# Tuning a nanobody against a HicA toxin

The target is a bacterial HicA family toxin from a type II toxin-antitoxin system. Its binding site spans a helix, the neighbouring strands and loops, and part of another helix.

Target sequence: MTRLPSPTGEEIIKALSKIGFQPVSQRGSHVKLRHVDGRTTIVPIHKGESIGKGLTAKILRDVDISKEEFLLLLSQ

Starting nanobody: QVQLQESGGGSVQAGGSLTLSCAASGYTDRLTAMGWFRQAPGKENEGVAAISLVLDRPTYADSVKGRFTISRDNAKDTVYLRMNSLKPEDTAIYYCASWWVDTLTSSWYIYWGQGTQVTVSS

In silico complex, binder last:
């Protein structure tokens, strides 16, 4: 069973950028990402702080990728 | 820094074809994706197509699927947008973009080309 990791917001944004999510704006600590196919999500960044598993799962639902694909993107 | 240079724009009749190219130069090895966006008069910027430079995977906006193809030339850091079956509603300025994220500084960078005009006449 694949467990969801606890990456930082920056690590999430970098992973998603590898599959074409573009950072487009930031309001406070929250960065909005968009994809050309219309998918969007918002990722908070706080230097050195991990994103909780609930929010990470919500982000993965927003962007419609599996935990397995996400883990591969993080490891690259 | 990274510089993006678009080319290939122009005027065509509806049903025609054009191929746009975008050459990236400078410190390009950090880039994770490149893509095309467009802006028609009086409308907001919208996504058209993107390709992951890590996964070599194309994606498209629904409005262009089946008509447009994005590809890359691995040797030259160049992406292409082949546009077939053009419609008047495809008329816009087309911008190349690329981006990357620096996790050490919690920063993100977006680079844009100057834009190239595509005009499709009835």
């Amino acid at each position: 069973m694949t467990r969801l990791p606890s990456p930082t917001g920056e690590e999430i944004i970098k992973a998603l950028s590898k599959i074409g999510f573009q950072p487009v704006s930031q309001r406070g600590s929250h960065v909005k990402l968009r994809h050309v196919d219309g998918r969007t999500t918002i990722v908070p960044i706080h230097k050195g702080e991990s994103i909780g598993k609930g929010l990470t799962a919500k982000i993965l639902r927003d962007v419609d990728i599996s935990k397995e694909e996400f883990l591969l993107l993080l490891s690259q | 820094q990274v510089q993006l240079q678009e080319s290939g724009g122009g005027s065509v009749q509806a049903g025609g074809s054009l191929t746009l190219s975008c050459a990236a130069s400078g410190y390009t090895d950090r880039l994770t994706a490149m893509g095309w966006f467009r802006q028609a008069p009086g409308k907001e910027n919208e996504g058209v197509a993107a390709i992951s430079l890590v996964l070599d995977r194309p994606t498209y906006a629904d409005s262009v699927k089946g008509r447009f193809t994005i590809s890359r030339d691995n040797a030259k850091d160049t992406v292409y947008l082949r546009m077939n079956s053009l419609k008047p509603e495809d008329t816009a300025i087309y911008y190349c973009a690329s981006w990357w994220v620096d996790t050490l500084t919690s920063s993100w960078y977006i680079y844009w080309g100057q834009g190239t005009q595509v005009t499709v006449s009835s």

Both chains are numbered sequentially, without an antibody numbering scheme. All structures and binding effects here are model predictions, and experiments might show otherwise. Each mutant is compared with the parent sequence, meaning the best design up to that point.

## T32V + V101I

What if two binder residues facing the helix become more hydrophobic? Thr32 in CDR1 hydrogen-bonds to target Ser17 and touches Lys18, while Val101 in CDR3 rests against Ile13 and Lys14.

The mutant is predicted to bind more weakly. Val32 touches only Ser17, and Ile101 only Ile13. Valine has no hydroxyl, so the lost hydrogen bonds may explain part of the drop.

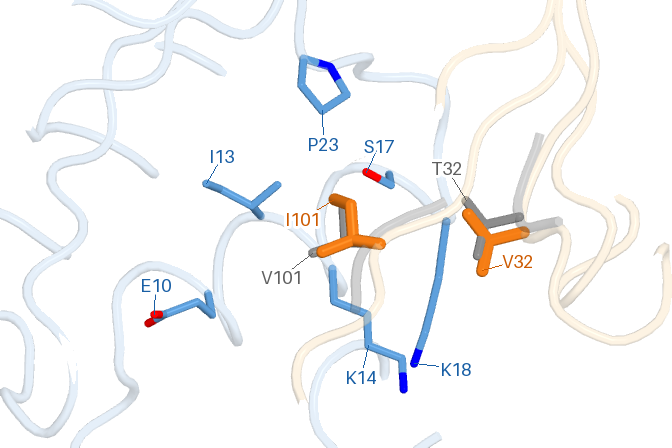
T32V and V101I near target Ile13, Lys14, Ser17 and Lys18, with old side chains gray, new ones orange and target residues blue. Each close-up shows one of several predicted models, with close polar atoms joined by dashes; the description keeps to bonds found in a majority of the models.

## W99Y + S106R

How does CDR3 respond to a smaller ring and a new charge? Binder Trp99 covers target Gly20 through Pro23 and hydrogen-bonds to the Phe21 backbone. Binder Ser106 hydrogen-bonds to Glu10.

The modelled interaction gets much weaker, with no reliable binding geometry. Tyrosine may be unable to reproduce tryptophan's reach, or arginine may be too long for the site.

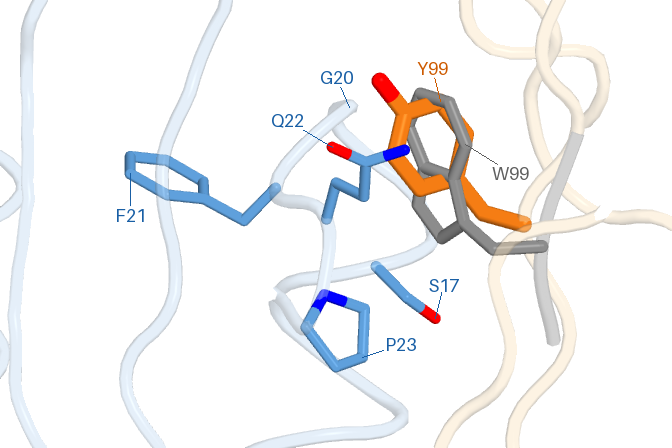
W99Y overlaid on the parent pose, beside target Gly20 through Pro23.

## S52V + T103I

Can hydrophobic side chains replace two binder hydroxyls? Ser52 in CDR2 hydrogen-bonds to the backbone of target Lys18, and Thr103 in CDR3 touches Glu10 and Lys14.

This pair is expected to be a far weaker binder, and its placement is uncertain. Valine cannot make serine's side-chain bond, and isoleucine may suit its charged neighbours poorly.

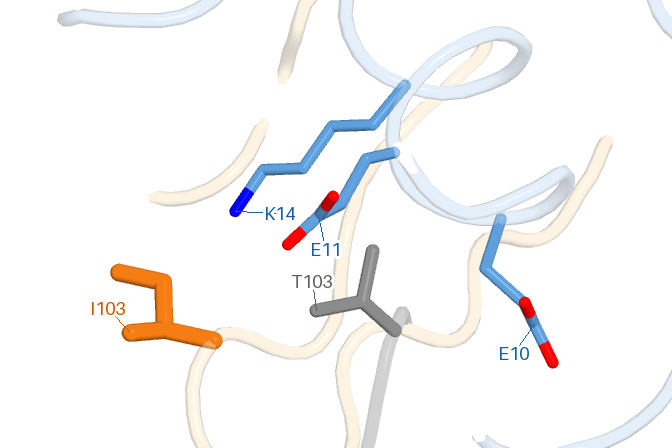
T103I overlaid on the parent pose, near target Glu10, Glu11 and Lys14.

## A33F + W108F

What does phenylalanine do in two different settings? Binder Ala33 in CDR1 only grazes target Ser17 and Gly20. Binder Trp108 in CDR3 lies across Pro23, Val24, Ser25 and Val31 and hydrogen-bonds to Gln26.

Predicted binding falls sharply, and no convincing complex emerges. Position 33 may lack room for a ring, while Phe108 offers less surface and no side-chain hydrogen-bond donor.

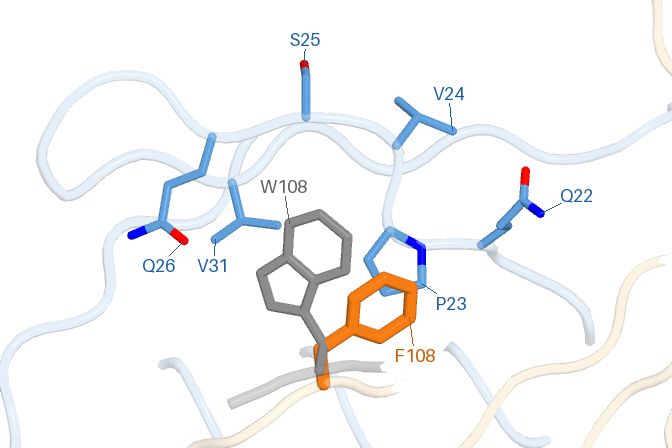
W108F overlaid on the parent pose, near target Gln22 through Gln26 and Val31.

## S52V + L104V

How does S52V fare with a different partner? Binder Ser52 bonds to the target's Lys18 backbone, whereas Leu104 in CDR3 makes no lasting contact.

The mutant is predicted to bind much more weakly, without a dependable pose. Both S52V mutants fare alike, which casts suspicion on losing the hydroxyl, though neither isolates it.

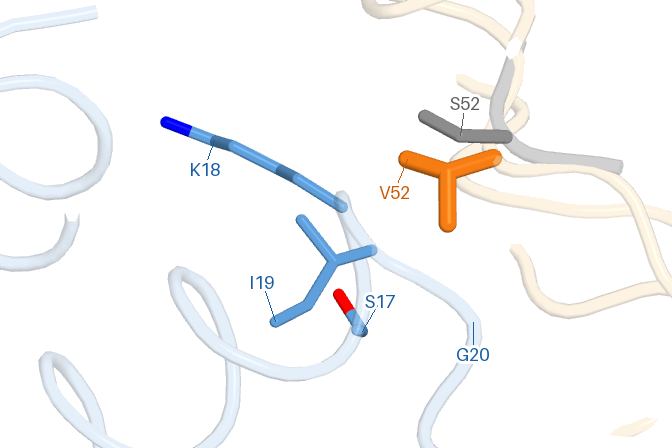
S52V overlaid on the parent pose, beside target Ser17 through Gly20.

## L55F

Is there room for a ring in CDR2? Binder Leu55 touches just target Ile19.

The modelled interaction gets stronger, and L55F joins the parent sequence. Phe55 keeps Ile19 and adds Lys18, Leu73 and Gln76. The ring probably fills a largely hydrophobic patch between the helices, outweighing a lost hydrogen bond from binder Thr59 to target His35.

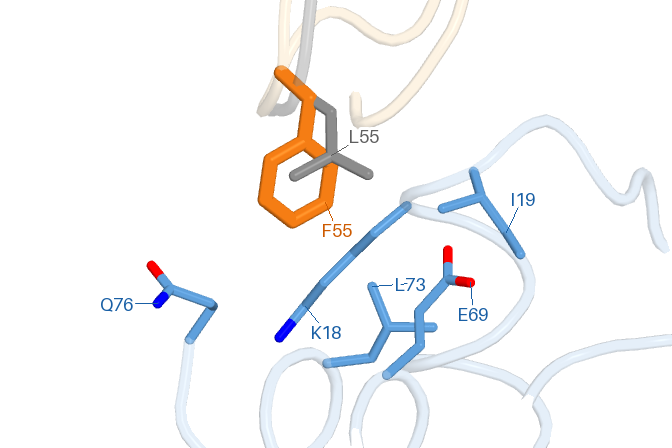
L55F among target Lys18, Ile19, Glu69, Leu73 and Gln76.

## T32V + I110D

What happens when one position loses polarity and another gains it? Binder Thr32 hydrogen-bonds to target Ser17 and touches Lys18, and Ile110 in CDR3 leans on Gln22.

A far weaker binder is expected, with no trustworthy pose. Valine again removes the hydroxyl, and Asp110 may be costly to shield from water without a positive partner.

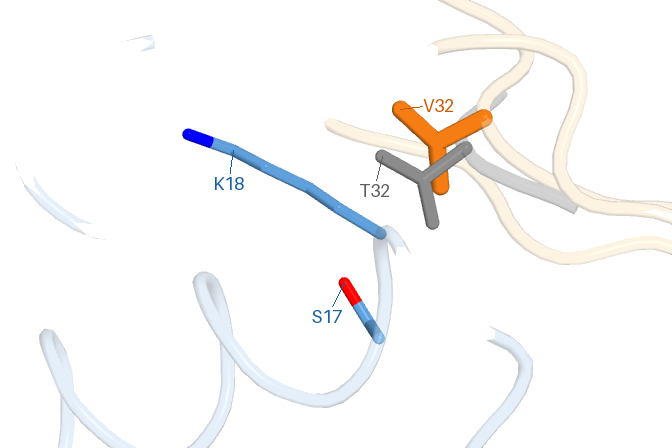
T32V overlaid on the parent pose, beside target Ser17 and Lys18.

## T59L

Does leucine suit the target's loop? Binder Thr59 in CDR2 now simply rests against target His35.

This mutation alone makes the modelled interaction much weaker and leaves the pose unresolved. A bulky, wholly nonpolar side chain may fit badly beside His35 and Asp37.

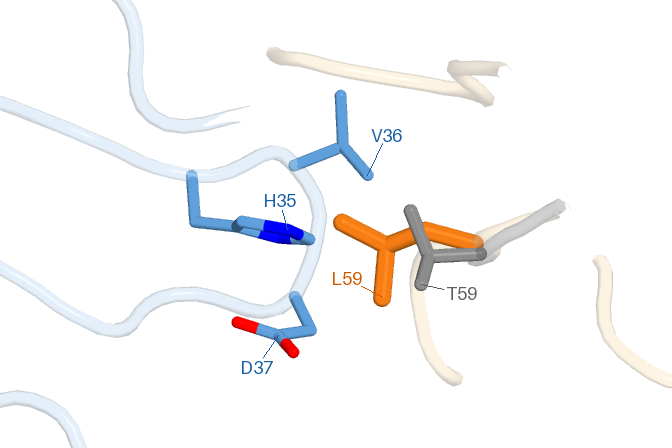
T59L overlaid on the parent pose, near target His35, Val36 and Asp37.

## V54L

What difference does one carbon make? Binder Val54 in CDR2 sits against target Lys18.

The mutant is predicted to bind more weakly. Leu54 still touches Lys18, but binder Phe55 no longer does, suggesting that the longer side chain interferes with its neighbour.

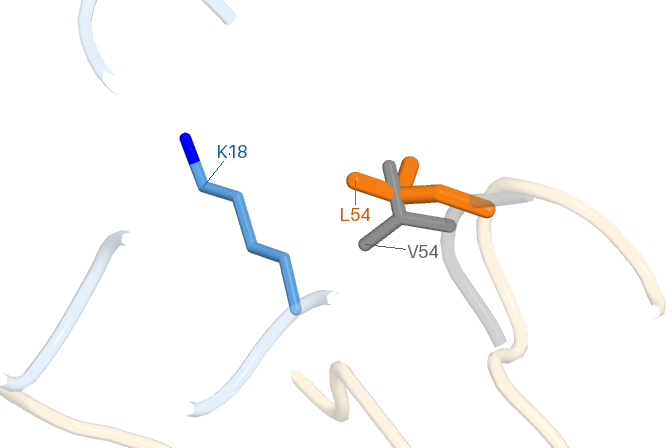
V54L beside target Lys18.

## S106I

Can packing stand in for a hydrogen bond? Binder Ser106 both touches and bonds to target Glu10.

A weaker binder is expected. Ile106 contacts Glu10, Ile45 and Lys47, but the hydrogen bond disappears. Binder Phe37 also loses Gln22, and Trp99 loses Pro23, so the added bulk may nudge the nanobody out of position.

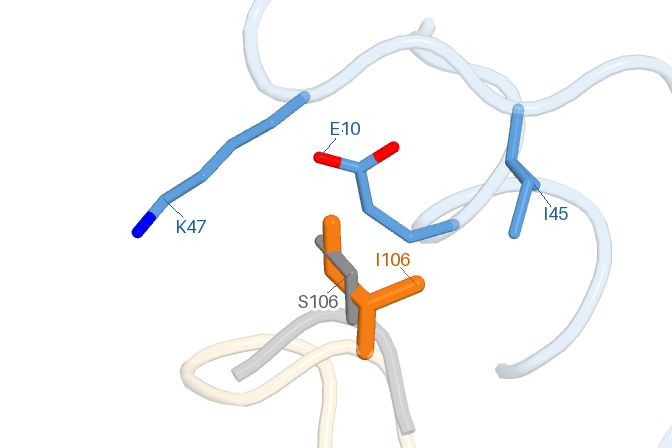
S106I near target Glu10, Ile45 and Lys47.

## T32D + I110T

How do an acid in CDR1 and a hydroxyl in CDR3 fare? Binder Thr32 engages target Ser17 and Lys18, while Ile110 touches Gln22.

This mutant is predicted to bind much more tightly, and both mutations enter the parent sequence. Asp32 keeps a hydrogen bond to Ser17 and forms a salt bridge with Lys14, while Thr110 only brushes Gln22 and Pro23.

Elsewhere, binder Thr59 gains Val36 and Asp37, and the Val101 backbone bonds to Lys14. The framework gives up its contacts with Gln22 and Arg34. Charge pairing is a plausible driver, but the two mutations are not tested separately.

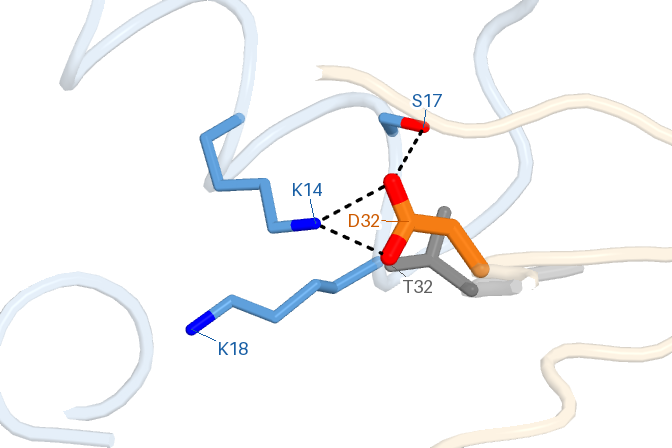
T32D beside target Lys14, Ser17 and Lys18.

## T59K + V101Y

What comes of two larger side chains? Binder Thr59 touches target His35, Val36 and Asp37. Binder Val101 contacts Ile13, Lys14, Ser17 and Pro23, with a backbone bond to Lys14.

Predicted binding is about the same, so the parent sequence stays. Lys59 loses Val36 and approaches the like-charged Arg39. Tyr101 keeps the backbone bond and trades Ser17 and Pro23 for Glu10. Binder Trp108 gains contacts while Phe55, Trp99 and Ser106 lose some, so the effects may cancel.

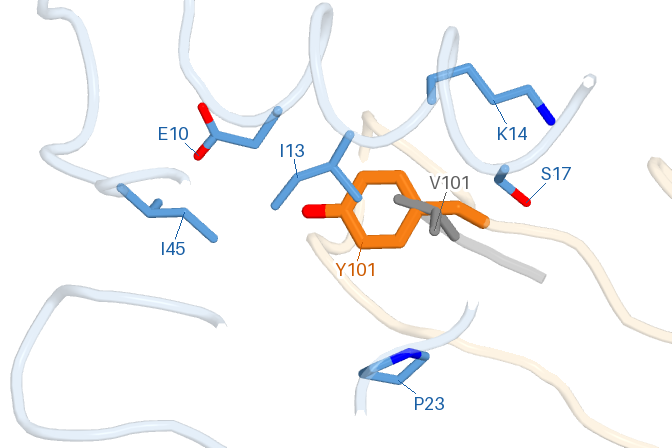
V101Y near target Glu10, Ile13, Lys14, Ser17, Pro23 and Ile45.

## R30W + W108I

Can tryptophan move from CDR3 to CDR1? Binder Arg30 scarcely reaches target Lys14. Binder Trp108 now bonds to the Pro23 backbone and covers Pro23, Ser25, Gln26 and Val31.

The modelled interaction weakens greatly, and no clear pose is found. Like phenylalanine, isoleucine lacks the broad ring and its donor, a likely cost, although Trp30 could contribute.

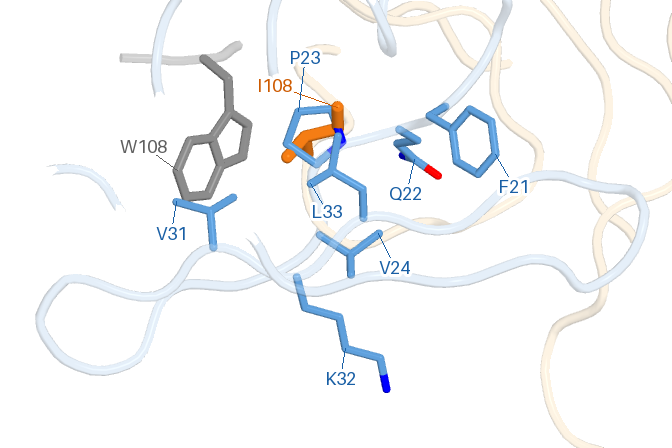
W108I overlaid on the parent pose, near target Phe21 through Val24 and Val31 through Leu33.

## D32R + R57Q

How much do the charges matter? Binder Asp32 forms a salt bridge with target Lys14, and Arg57 in CDR2 forms one with Glu69.

The mutant is expected to be a much weaker binder, with no credible placement. Neither salt bridge can survive, and Arg32 would probably be repelled by Lys14 and Lys18.

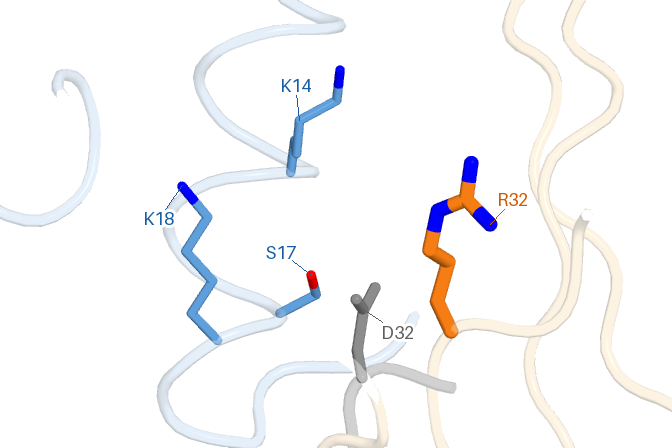
D32R beside target Lys14, Ser17 and Lys18.

## D32Y + V54A

What if one side chain grows and another shrinks around target Lys18? Binder Asp32 and Val54 both touch it, and Asp32 also bonds to Lys14 and Ser17.

Binding is predicted to be far weaker. Tyr32 touches the same residues without the salt bridge or hydrogen bond, and Ala54 has no lasting contact. The framework regains Gln22 and Arg34 as the recent Thr59 and Val101 gains vanish, hinting that Asp32 helps set the binding angle.

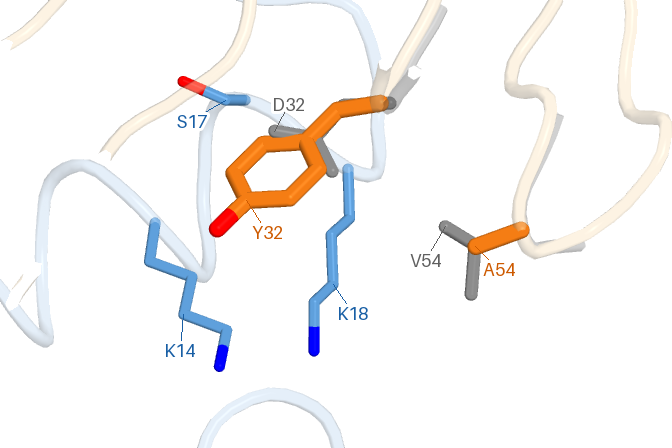
D32Y and V54A near target Lys14, Ser17 and Lys18.

## A33Q

What can a longer polar side chain do here? Binder Ala33 makes only glancing contact with target Ser17 and Gly20.

The modelled interaction becomes much weaker, even though Gln33 bonds to the Lys18 backbone and touches Gly20. Binder Trp99 and Phe37 also gain interactions, while Thr59 loses Val36 and Asp37. The contacts do not fully explain the drop, but crowding would fit both this mutant and the one carrying A33F.

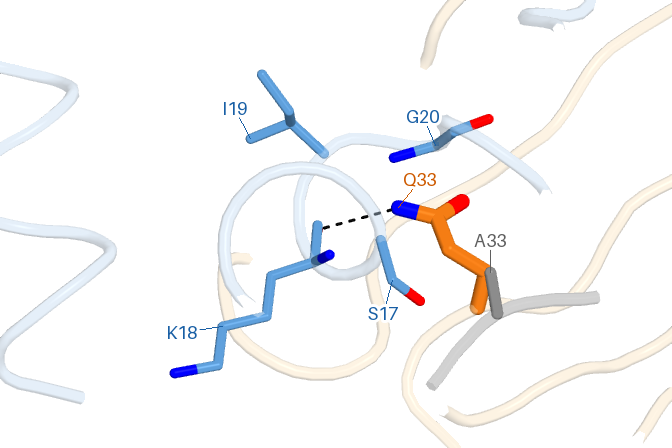
A33Q beside target Ser17 through Gly20.

## V101Y + T105R

How does tyrosine fare alongside arginine in CDR3? Binder Val101 touches target Ile13, Lys14, Ser17 and Pro23, whereas Thr105 has no consistent contact.

The mutant is predicted to bind more tightly and becomes the parent sequence. Tyr101 lies against Glu10, Ile13 and Lys14, keeping the backbone bond, while Arg105 also stays clear of the target. Tyrosine may help once Lys59 is absent, or arginine may act indirectly. The contacts cannot settle which.

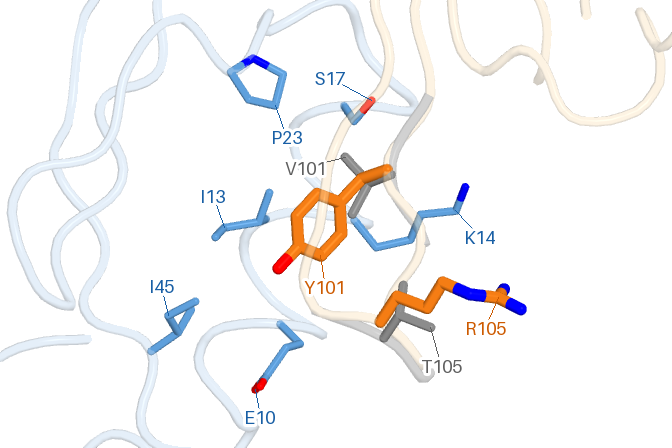
V101Y and T105R, shown with target Glu10, Ile13, Lys14, Ser17, Pro23 and Ile45.

## What this target wants

The best design carries T32D + L55F + V101Y + T105R + I110T. It has a confidently modelled interface and is expected to be a far stronger binder than the starting nanobody.

Final sequence: QVQLQESGGGSVQAGGSLTLSCAASGYTDRLDAMGWFRQAPGKENEGVAAISLVFDRPTYADSVKGRFTISRDNAKDTVYLRMNSLKPEDTAIYYCASWWYDTLRSSWYTYWGQGTQVTVSS

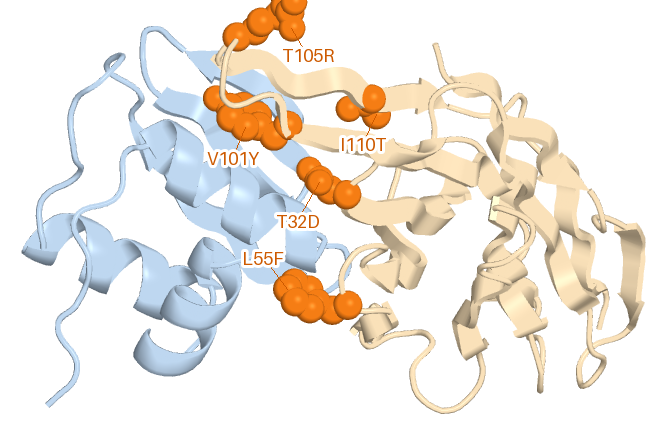
The final complex, with the target pale blue, the binder pale orange and side chains that differ from the start as orange spheres.

The predictions favor matched charges: binder Asp32 against target Lys14, and Arg57 against Glu69. They also favor aromatic surfaces, with binder Phe55 over Ile19 and Leu73, Trp99 along Gly20 to Gln22, and Trp108 on the strands around Pro23 and Val31. Tyr101 fits against the helix, though its own contribution is uncertain.

Between these anchors, compact binder residues fare best: hydroxyl-bearing Ser52, Thr59, Thr103 and Ser106, plus Ala33 and Val54. Single mutations support the choices at 33, 54, 55, 59 and 106, while the rest rely on pairs.

The predictions argue against shrinking either tryptophan, removing salt bridges, enlarging positions 33 or 54, and swapping interface hydroxyls for hydrophobic groups. Extra contacts seem to help only when the surrounding interface can accommodate them.